Reshaping a minibinder against a Sel1 repeat protein

The target is a Sel1 repeat family protein from a Gammaproteobacteria bacterium: MIFAEERSSTTQFELGQMFRKAEPRSKDFSKAAEWFTHSAEHGYRKAQFKIGVMYARGLGVKCDYVRAYAWLKIAAAQGSHRAIVYLKKLASKMQIDQLSRGHVLARYYYQTYVAAFAT

The starting design is a 73-residue minibinder: SRRRRRSSDDDALDFDELNRRLFDNDNEDDDDAYAAKSPEYQAYRRYIRRGLASGGGTAADIALDYVPDKVAQ

Structure prediction before any mutation:
């Protein structure tokens, strides 16, 4: 009730977790990714990690290593330890041009979804 | 058949374990605390500290320039 009315980044993350962890009949990776994306776009570090991994795996979204890298980079910049470990493995599977595009996208994501909220 | 580089199989095993450990688990804080002790994170932390000490910009700028080292896999 409260989290739906607040629309806070934490509430959006919890909705994403609900769809990810739901019983098999209620589980919905597309809806999970949708809510994690909303939460990540509000600067929530845990959601940025989750959506980053979902892009790396193609869970609920089309697999996209460049977007995965970018989300994980900004989660790491906000202190996510898991993001750093995951980035190491993800980078090992990426080509040089994908890494370059990932760096550019990460700076854009940071400016748009992190720096905009850090007054 | 030719000895196909079984990279997808080896990567899948590594990646599957990483996914199970860091994503599929419902223990968010425990998994993040475990990752904080990793060699990967310790190297990252040293990189950030060195960049700050050398006047390399904000912590965010330094973090966004970080490139994971492939050698440590």
């Amino acid at each position: 009730m409260i989290f739906a009315e607040e629309r806070s980044s934490t509430t959006q993350f919890e909705l994403g977790q609900m769809f990810r962890k739901a019983e098999p009949r209620s589980k919905d990776f597309s809806k999970a990714a949708e809510w994690f994306t909303h939460s990540a776009e509000h600067g929530y570090r845990k959601a940025q990690f989750k959506i980053g991994v979902m892009y790396a795996r193609g869970l609920g979204v089309k697999c996209d290593y460049v977007r995965a890298y970018a989300w994980l980079k900004i989660a790491a910049a906000q202190g996510s330890h898991r993001a750093i470990v995951y980035l190491k493995k993800l980078a090992s599977k990426m080509q040089i041009d994908q890494l370059s595009r990932g760096h550019v996208l990460a700076r854009y994501y940071y400016q748009t979804y992190v720096a905009a909220f850090a007054t | 058949s030719r000895r196909r580089r079984r990279s997808s199989d080896d990567d899948a095993l590594d990646f599957d374990e990483l996914n199970r450990r860091l994503f599929d688990n419902d223990n968010e804080d425990d998994d993040d605390a475990y990752a904080a002790k990793s060699p990967e994170y310790q190297a990252y932390r040293r990189y950030i500290r060195r960049g700050l000490a050398s006047g390399g910009g904000t912590a965010a700028d330094i973090a966004l320039d970080y490139v994971p080292d492939k050698v440590a896999q």

The target's site is mostly helical and rich in basic residues, including Arg20, Lys50, Arg57, Arg82, Lys89 and Arg107, with nonpolar surface around Val53, Met54, Ile84 and Tyr86. All structures and binding effects here are predicted, not measured. Each round alters the working design, the best so far. Replaced residues belong to the binder, and their contact partners to the target.

Round 1 evaluates p.Asp26Trp and p.Asp32Tyr. Loop residue Asp26 pairs with Arg20, while Asp32, in helix 3, engages His81 and Arg82. This binder is predicted to bind about as strongly as the working design, which stays. Trp26 lies against Lys46, Phe49, Lys50 and Arg82, and Tyr32 against His81, so aromatic packing may offset the lost salt bridges.

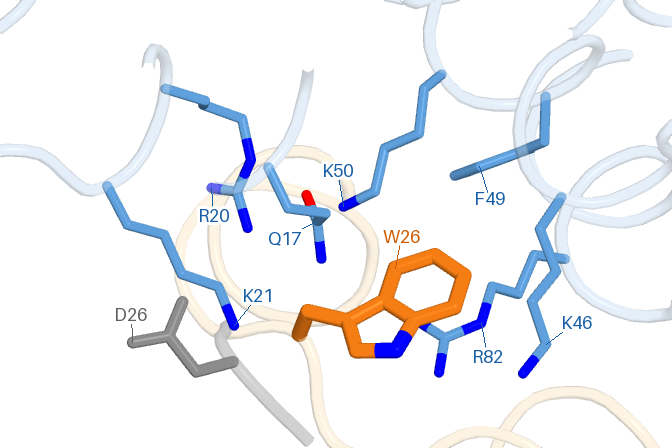
p.Asp26Trp near target Arg20, Phe49 and Lys50, with the old side chain gray, the new orange and target residues blue. Only one of the repeated predictions is pictured each time, with dashes for its possible hydrogen bonds; some don't hold up in repeat predictions, and the text doesn't count them.

Round 2 introduces p.Leu18Glu and p.Glu28Asp. Leu18, in helix 2, rests on Tyr86 and Lys89; Glu28 bonds to Gln17, Lys50 and Arg82. The modelled interface is plausibly as stable as before, and neither replacement is kept. Glu18 has no lasting partner, but Asp28 retains both salt bridges, suggesting that charge matters more than length there.

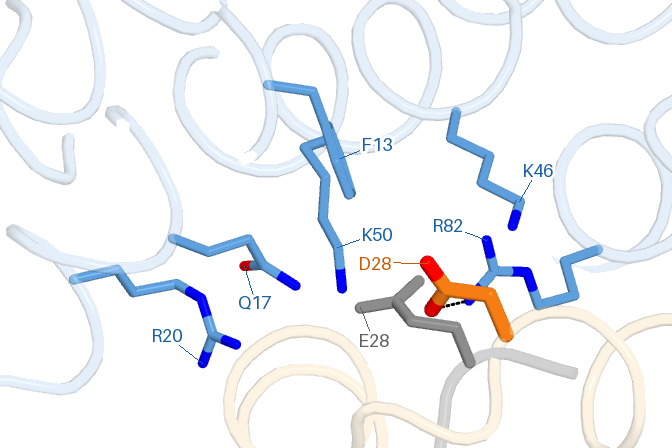
p.Glu28Asp with target Gln17, Lys50 and Arg82.

Round 3 assesses p.Leu64Ile and p.Tyr66Glu. Leu64, in helix 5, contacts Ala106, Arg107 and Tyr110, and both old residues form backbone hydrogen bonds with Lys73. The binder is predicted to perform like the working design, which stands. It repositions, with Ile64 on Leu99 and Glu66 free; new polar contacts elsewhere may compensate.

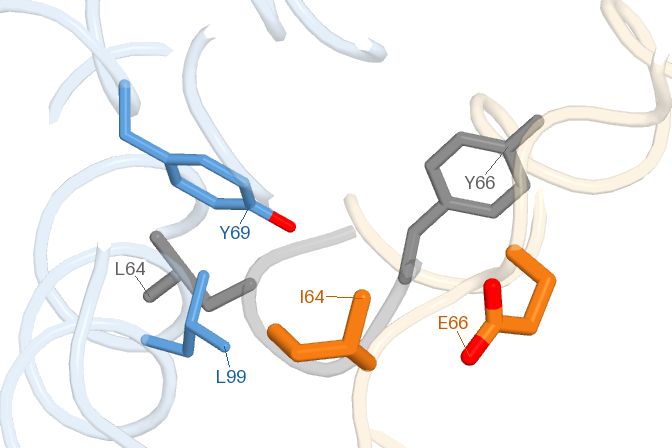
p.Leu64Ile and p.Tyr66Glu near target Tyr69 and Leu99, with the old binder overlaid on the new pose.

Round 4 combines p.Leu64Ala, at the same packing position, with p.Asp69Asn, where a loop aspartate grazes Lys88. Predicted binding is impaired, and both are dropped. No reliable pose emerges, although alanine may be too small to stand in for leucine.

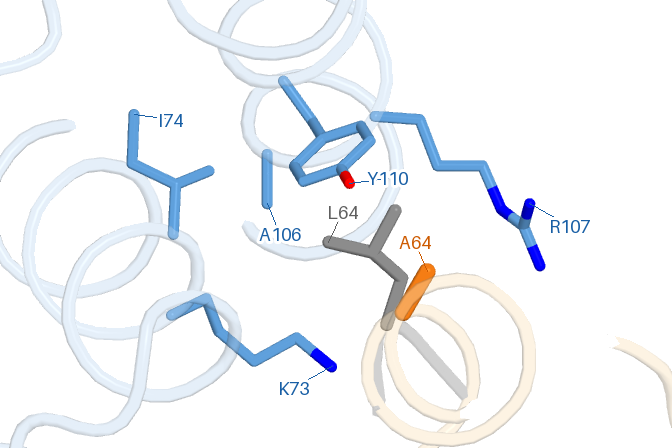
p.Leu64Ala with target Lys73, Arg107 and Tyr110.

Round 5 evaluates p.Asp10Leu, p.Asn19Thr and p.Asp32Glu. Asp10, in helix 1, has no regular partner, Asn19 touches Arg57 and Tyr86, and Asp32 holds His81 and Arg82. This binder is expected to bind more strongly and becomes the working design. Leu10 meets Val85, Thr19 keeps the Tyr86 hydrogen bond, and the longer Glu32 adds one to Ser80. Any of these could contribute.

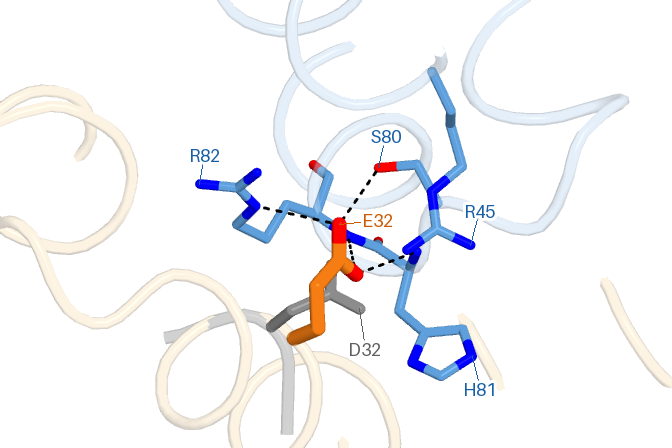
p.Asp32Glu with target Ser80, His81 and Arg82.

Round 6 makes p.Asp65Glu and p.Pro68Leu. Asp65 pairs with Arg107, and loop residue Pro68 sits on Leu87 and Lys88. The predicted interface is much less stable, so neither stays. The binder shifts, Glu65 loses the salt bridge, and Leu68 moves to Lys73 and His103. Proline's rigidity may have held this segment in register.

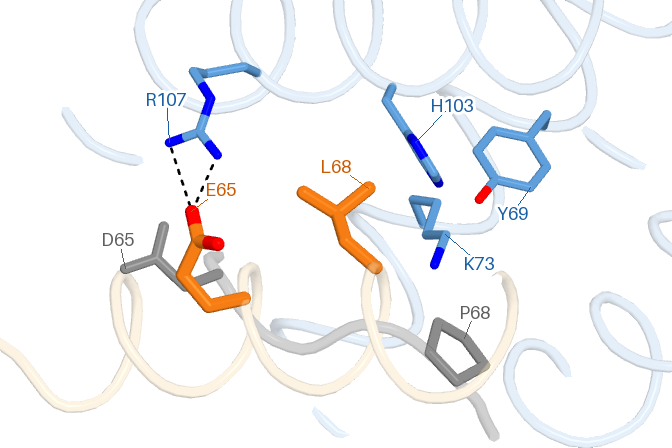
p.Pro68Leu and p.Asp65Glu near target Lys73, His103 and Arg107, with the old binder overlaid on the new pose.

Round 7 assesses p.Glu32Pro and p.Tyr44Gln. Glu32 engages Ser80, His81 and Arg82; Tyr44, in helix 4, touches Ile84 and bonds to the Ala76 backbone. The binder is predicted to underperform by a wide margin and is discarded. Gln44 keeps both contacts, whereas Pro32 keeps none. Proline lacks both a carboxylate and a backbone NH, making it the likelier cause.

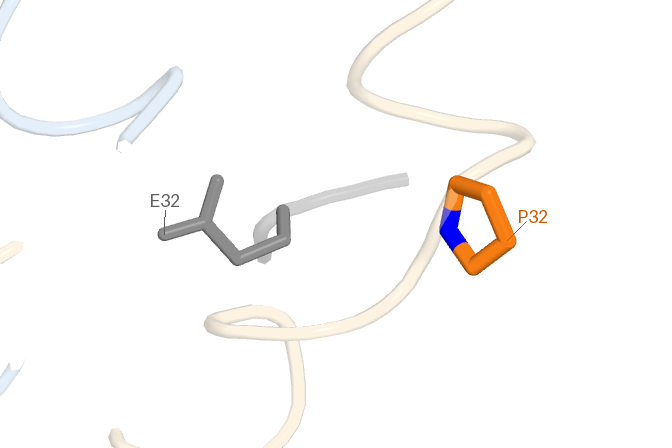
p.Glu32Pro, with the old binder overlaid on the new pose and no target residue near enough to draw.

Round 8 pairs p.Asp30Glu, at a helix 3 position without steady contacts, with p.Tyr44Phe, at the tyrosine touching Ala76 and Ile84. Predicted binding is preserved, and the working design stands. Glu30 remains unengaged, and Phe44 covers Ile84 without bonding to Ala76, so the hydroxyl appears dispensable.

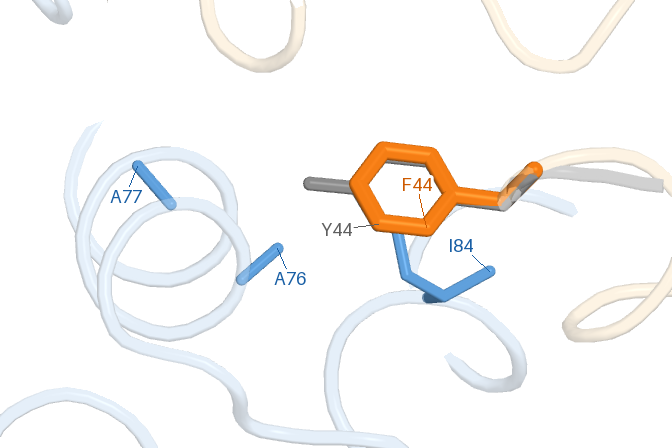
p.Tyr44Phe with target Ala76, Ala77 and Ile84.

Round 9 evaluates p.Phe23Tyr and p.Tyr66Ser. Phe23, in helix 2, nestles among Arg20, Lys50, Val53, Met54 and Leu59; Tyr66 has its backbone bond with Lys73. This binder is predicted to bind far more weakly and is set aside. The pose moves, with Tyr23 keeping its neighbours and Ser66 detaching. Since Glu66 also detached without an overall penalty, a hydroxyl in a largely nonpolar pocket is a reasonable, unproven suspect.

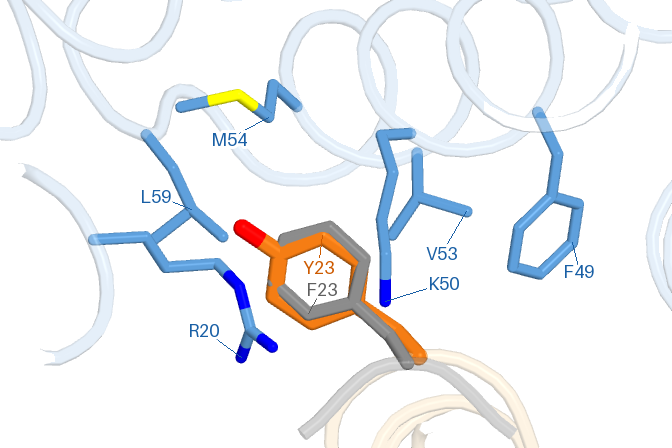
p.Phe23Tyr with target Val53, Met54 and Leu59.

Round 10 introduces p.Phe15Asp and p.Leu18Asp. Both helix 2 residues cover Tyr86 and Lys89, and Phe15 also reaches Arg57, Leu90 and Lys93. The modelled interface is plausibly less stable, and the pair is dropped. Asp15 bonds to Arg57 and Tyr86, while Asp18 disengages. Given that Glu18 was tolerated, the cost may lie in stripping nonpolar cover from position 15, or from both at once.

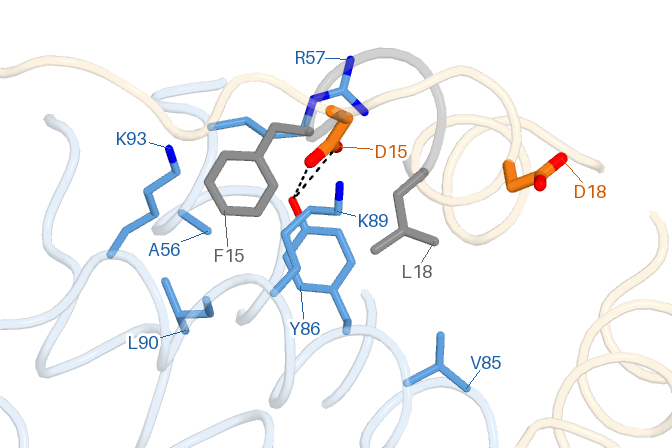
p.Phe15Asp and p.Leu18Asp with target Arg57, Tyr86, Lys89 and Leu90.

Round 11 assesses p.Ala36Thr and p.Tyr44Met. Ala36, in helix 3, lies against His81, and Tyr44 against Ile84. The binder is predicted to fall far short of the working design, which remains. Met44 touches Ala76 and Ile84, but Thr36 leaves His81 and binder Glu28 loses its Lys50 and Arg82 salt bridges. Branched threonine may fit poorly, or position 44 may need a ring.

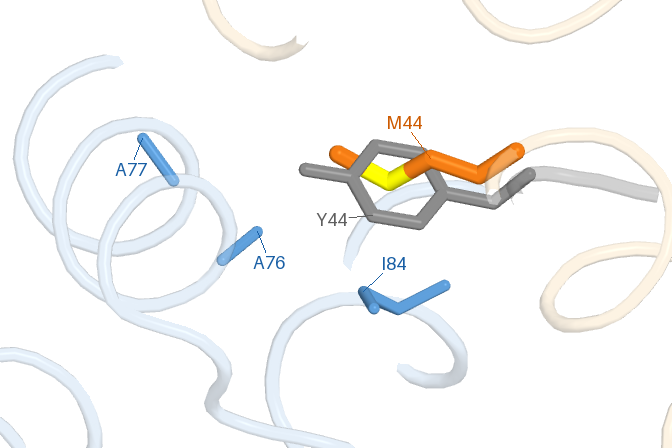
p.Tyr44Met with target Ala76, Ala77 and Ile84.

Round 12 combines p.Asp30Glu and p.Asp31Ala in helix 3, where Asp30 is unengaged and Asp31 leans on Arg82. Predicted binding is improved, and both enter the working design. Glu30 stays free and Ala31 still touches Arg82, so contacts do not explain the gain. Alanine may steady this very acidic helix.

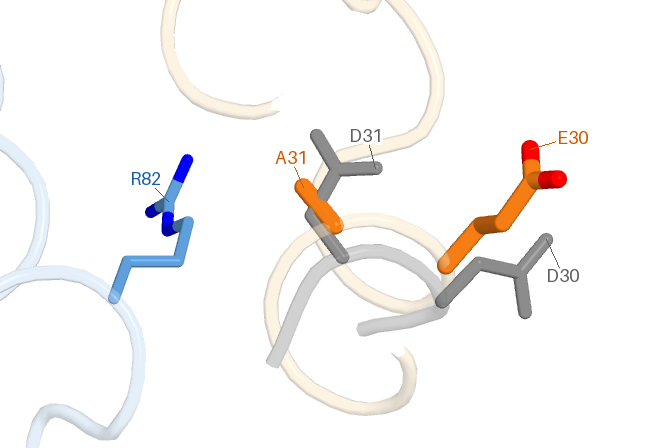
p.Asp31Ala and p.Asp30Glu with target Arg82.

Round 13 evaluates p.Glu28Leu, p.Glu40Leu and p.Leu64Tyr. Glu28 pairs with Lys50 and Arg82, Glu40 in helix 4 rests on Val85 and Lys88, and Leu64 on Arg107 and Tyr110. This binder is expected to bind much more weakly and is abandoned. Its placement is uncertain; lost charge at 28 and added bulk at 64 are both possible causes.

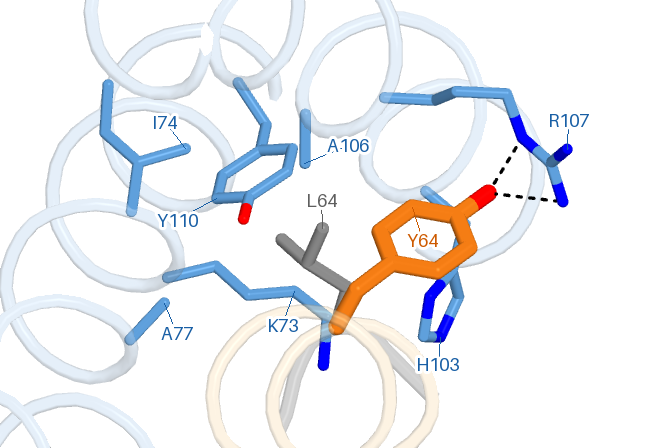
p.Leu64Tyr with target His103, Arg107 and Tyr110.

Round 14 makes p.Glu32Met and p.Glu40Asp, where the glutamates touch Ser80 to Arg82, and Val85 and Lys88, respectively. The predicted interface is plausibly less stable, and neither is retained. Asp40 gains a Lys88 salt bridge, but Met32 merely touches Arg82. The lost polar network may be responsible, although tyrosine was tolerated there alongside Trp26.

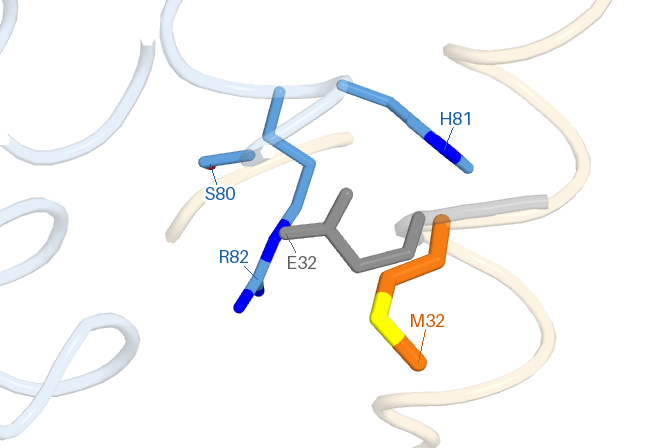
p.Glu32Met with target Ser80, His81 and Arg82.

Round 15 assesses p.Glu40Gln and p.Leu64Gln, changing the residues that lie on Val85 and Lys88, and on Arg107 and Tyr110. The binder is predicted to underperform greatly, so the working design stays. The pose shifts and neither glutamine holds a contact. A polar amide is probably a poor substitute for leucine's packing.

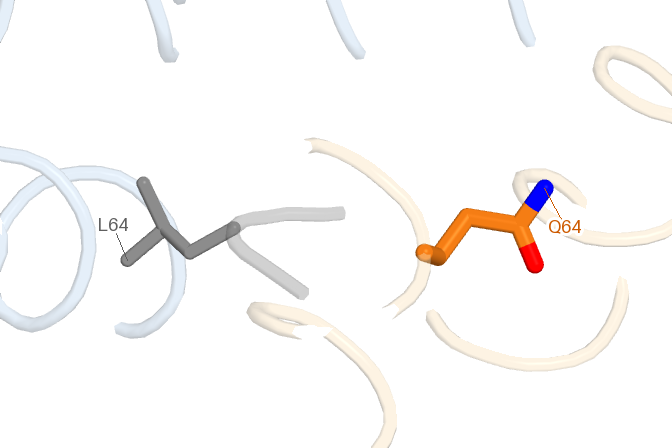
p.Leu64Gln, with the old binder overlaid on the new pose and no target residue close enough to show.

Round 16 introduces p.Phe15Leu and p.Glu40Ser. Phe15 spans Arg57, Tyr86, Lys89, Leu90 and Lys93, and Glu40 rests on Val85 and Lys88. Predicted binding is improved, and both are carried forward. Leu15 keeps every partner except Arg57, and Ser40 hydrogen-bonds to Lys88. The smaller side chains may fit more easily, though their effects cannot be separated.

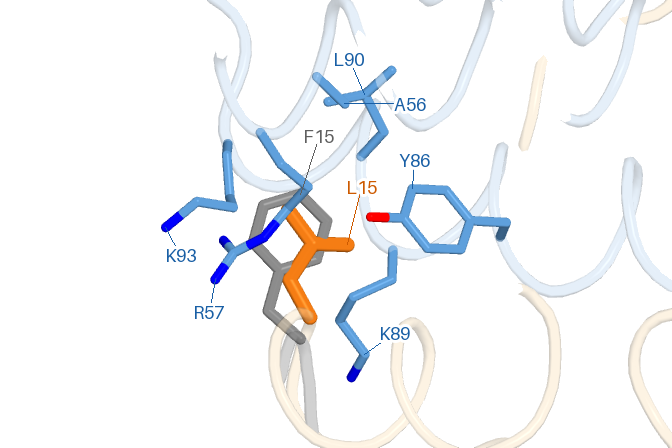
p.Phe15Leu with target Arg57, Tyr86, Lys89 and Leu90.

The best design overall carries the replacements from rounds 5, 12 and 16, has a confidently modelled interface, and is predicted to bind far better than the start: SRRRRRSSDLDALDLDELTRRLFDNDNEDEAEAYAAKSPSYQAYRRYIRRGLASGGGTAADIALDYVPDKVAQ

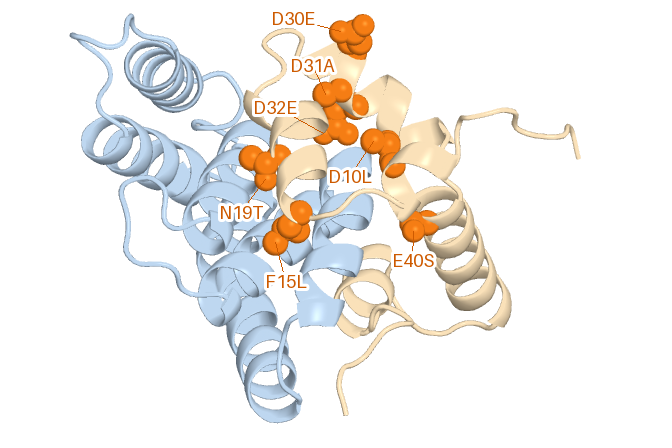
The final complex, with the target pale blue, the binder pale orange and side chains differing from the start as orange spheres.

The predictions favor nonpolar anchors supported by well-placed acids, though every inference comes from combined replacements. For packing, they favor binder Leu15 over target Tyr86 and Leu90, Phe23 beside Val53 and Met54, an aromatic residue at 44 on Ile84, and a branched aliphatic residue at 64, where leucine meets Arg107 and Tyr110. For polar contacts, they favor an acid at binder position 28 for target Lys50 and Arg82, Glu32 for Ser80 to Arg82, Asp65 for Arg107, and Ser40 for Lys88. Binder Ala31, Ala36 and Pro68 are worth keeping. They argue against aspartates at both 15 and 18, tyrosine at 23, proline or methionine at 32, and alanine, tyrosine or glutamine at 64. Even on this basic surface, a new salt bridge does not ensure stronger predicted binding.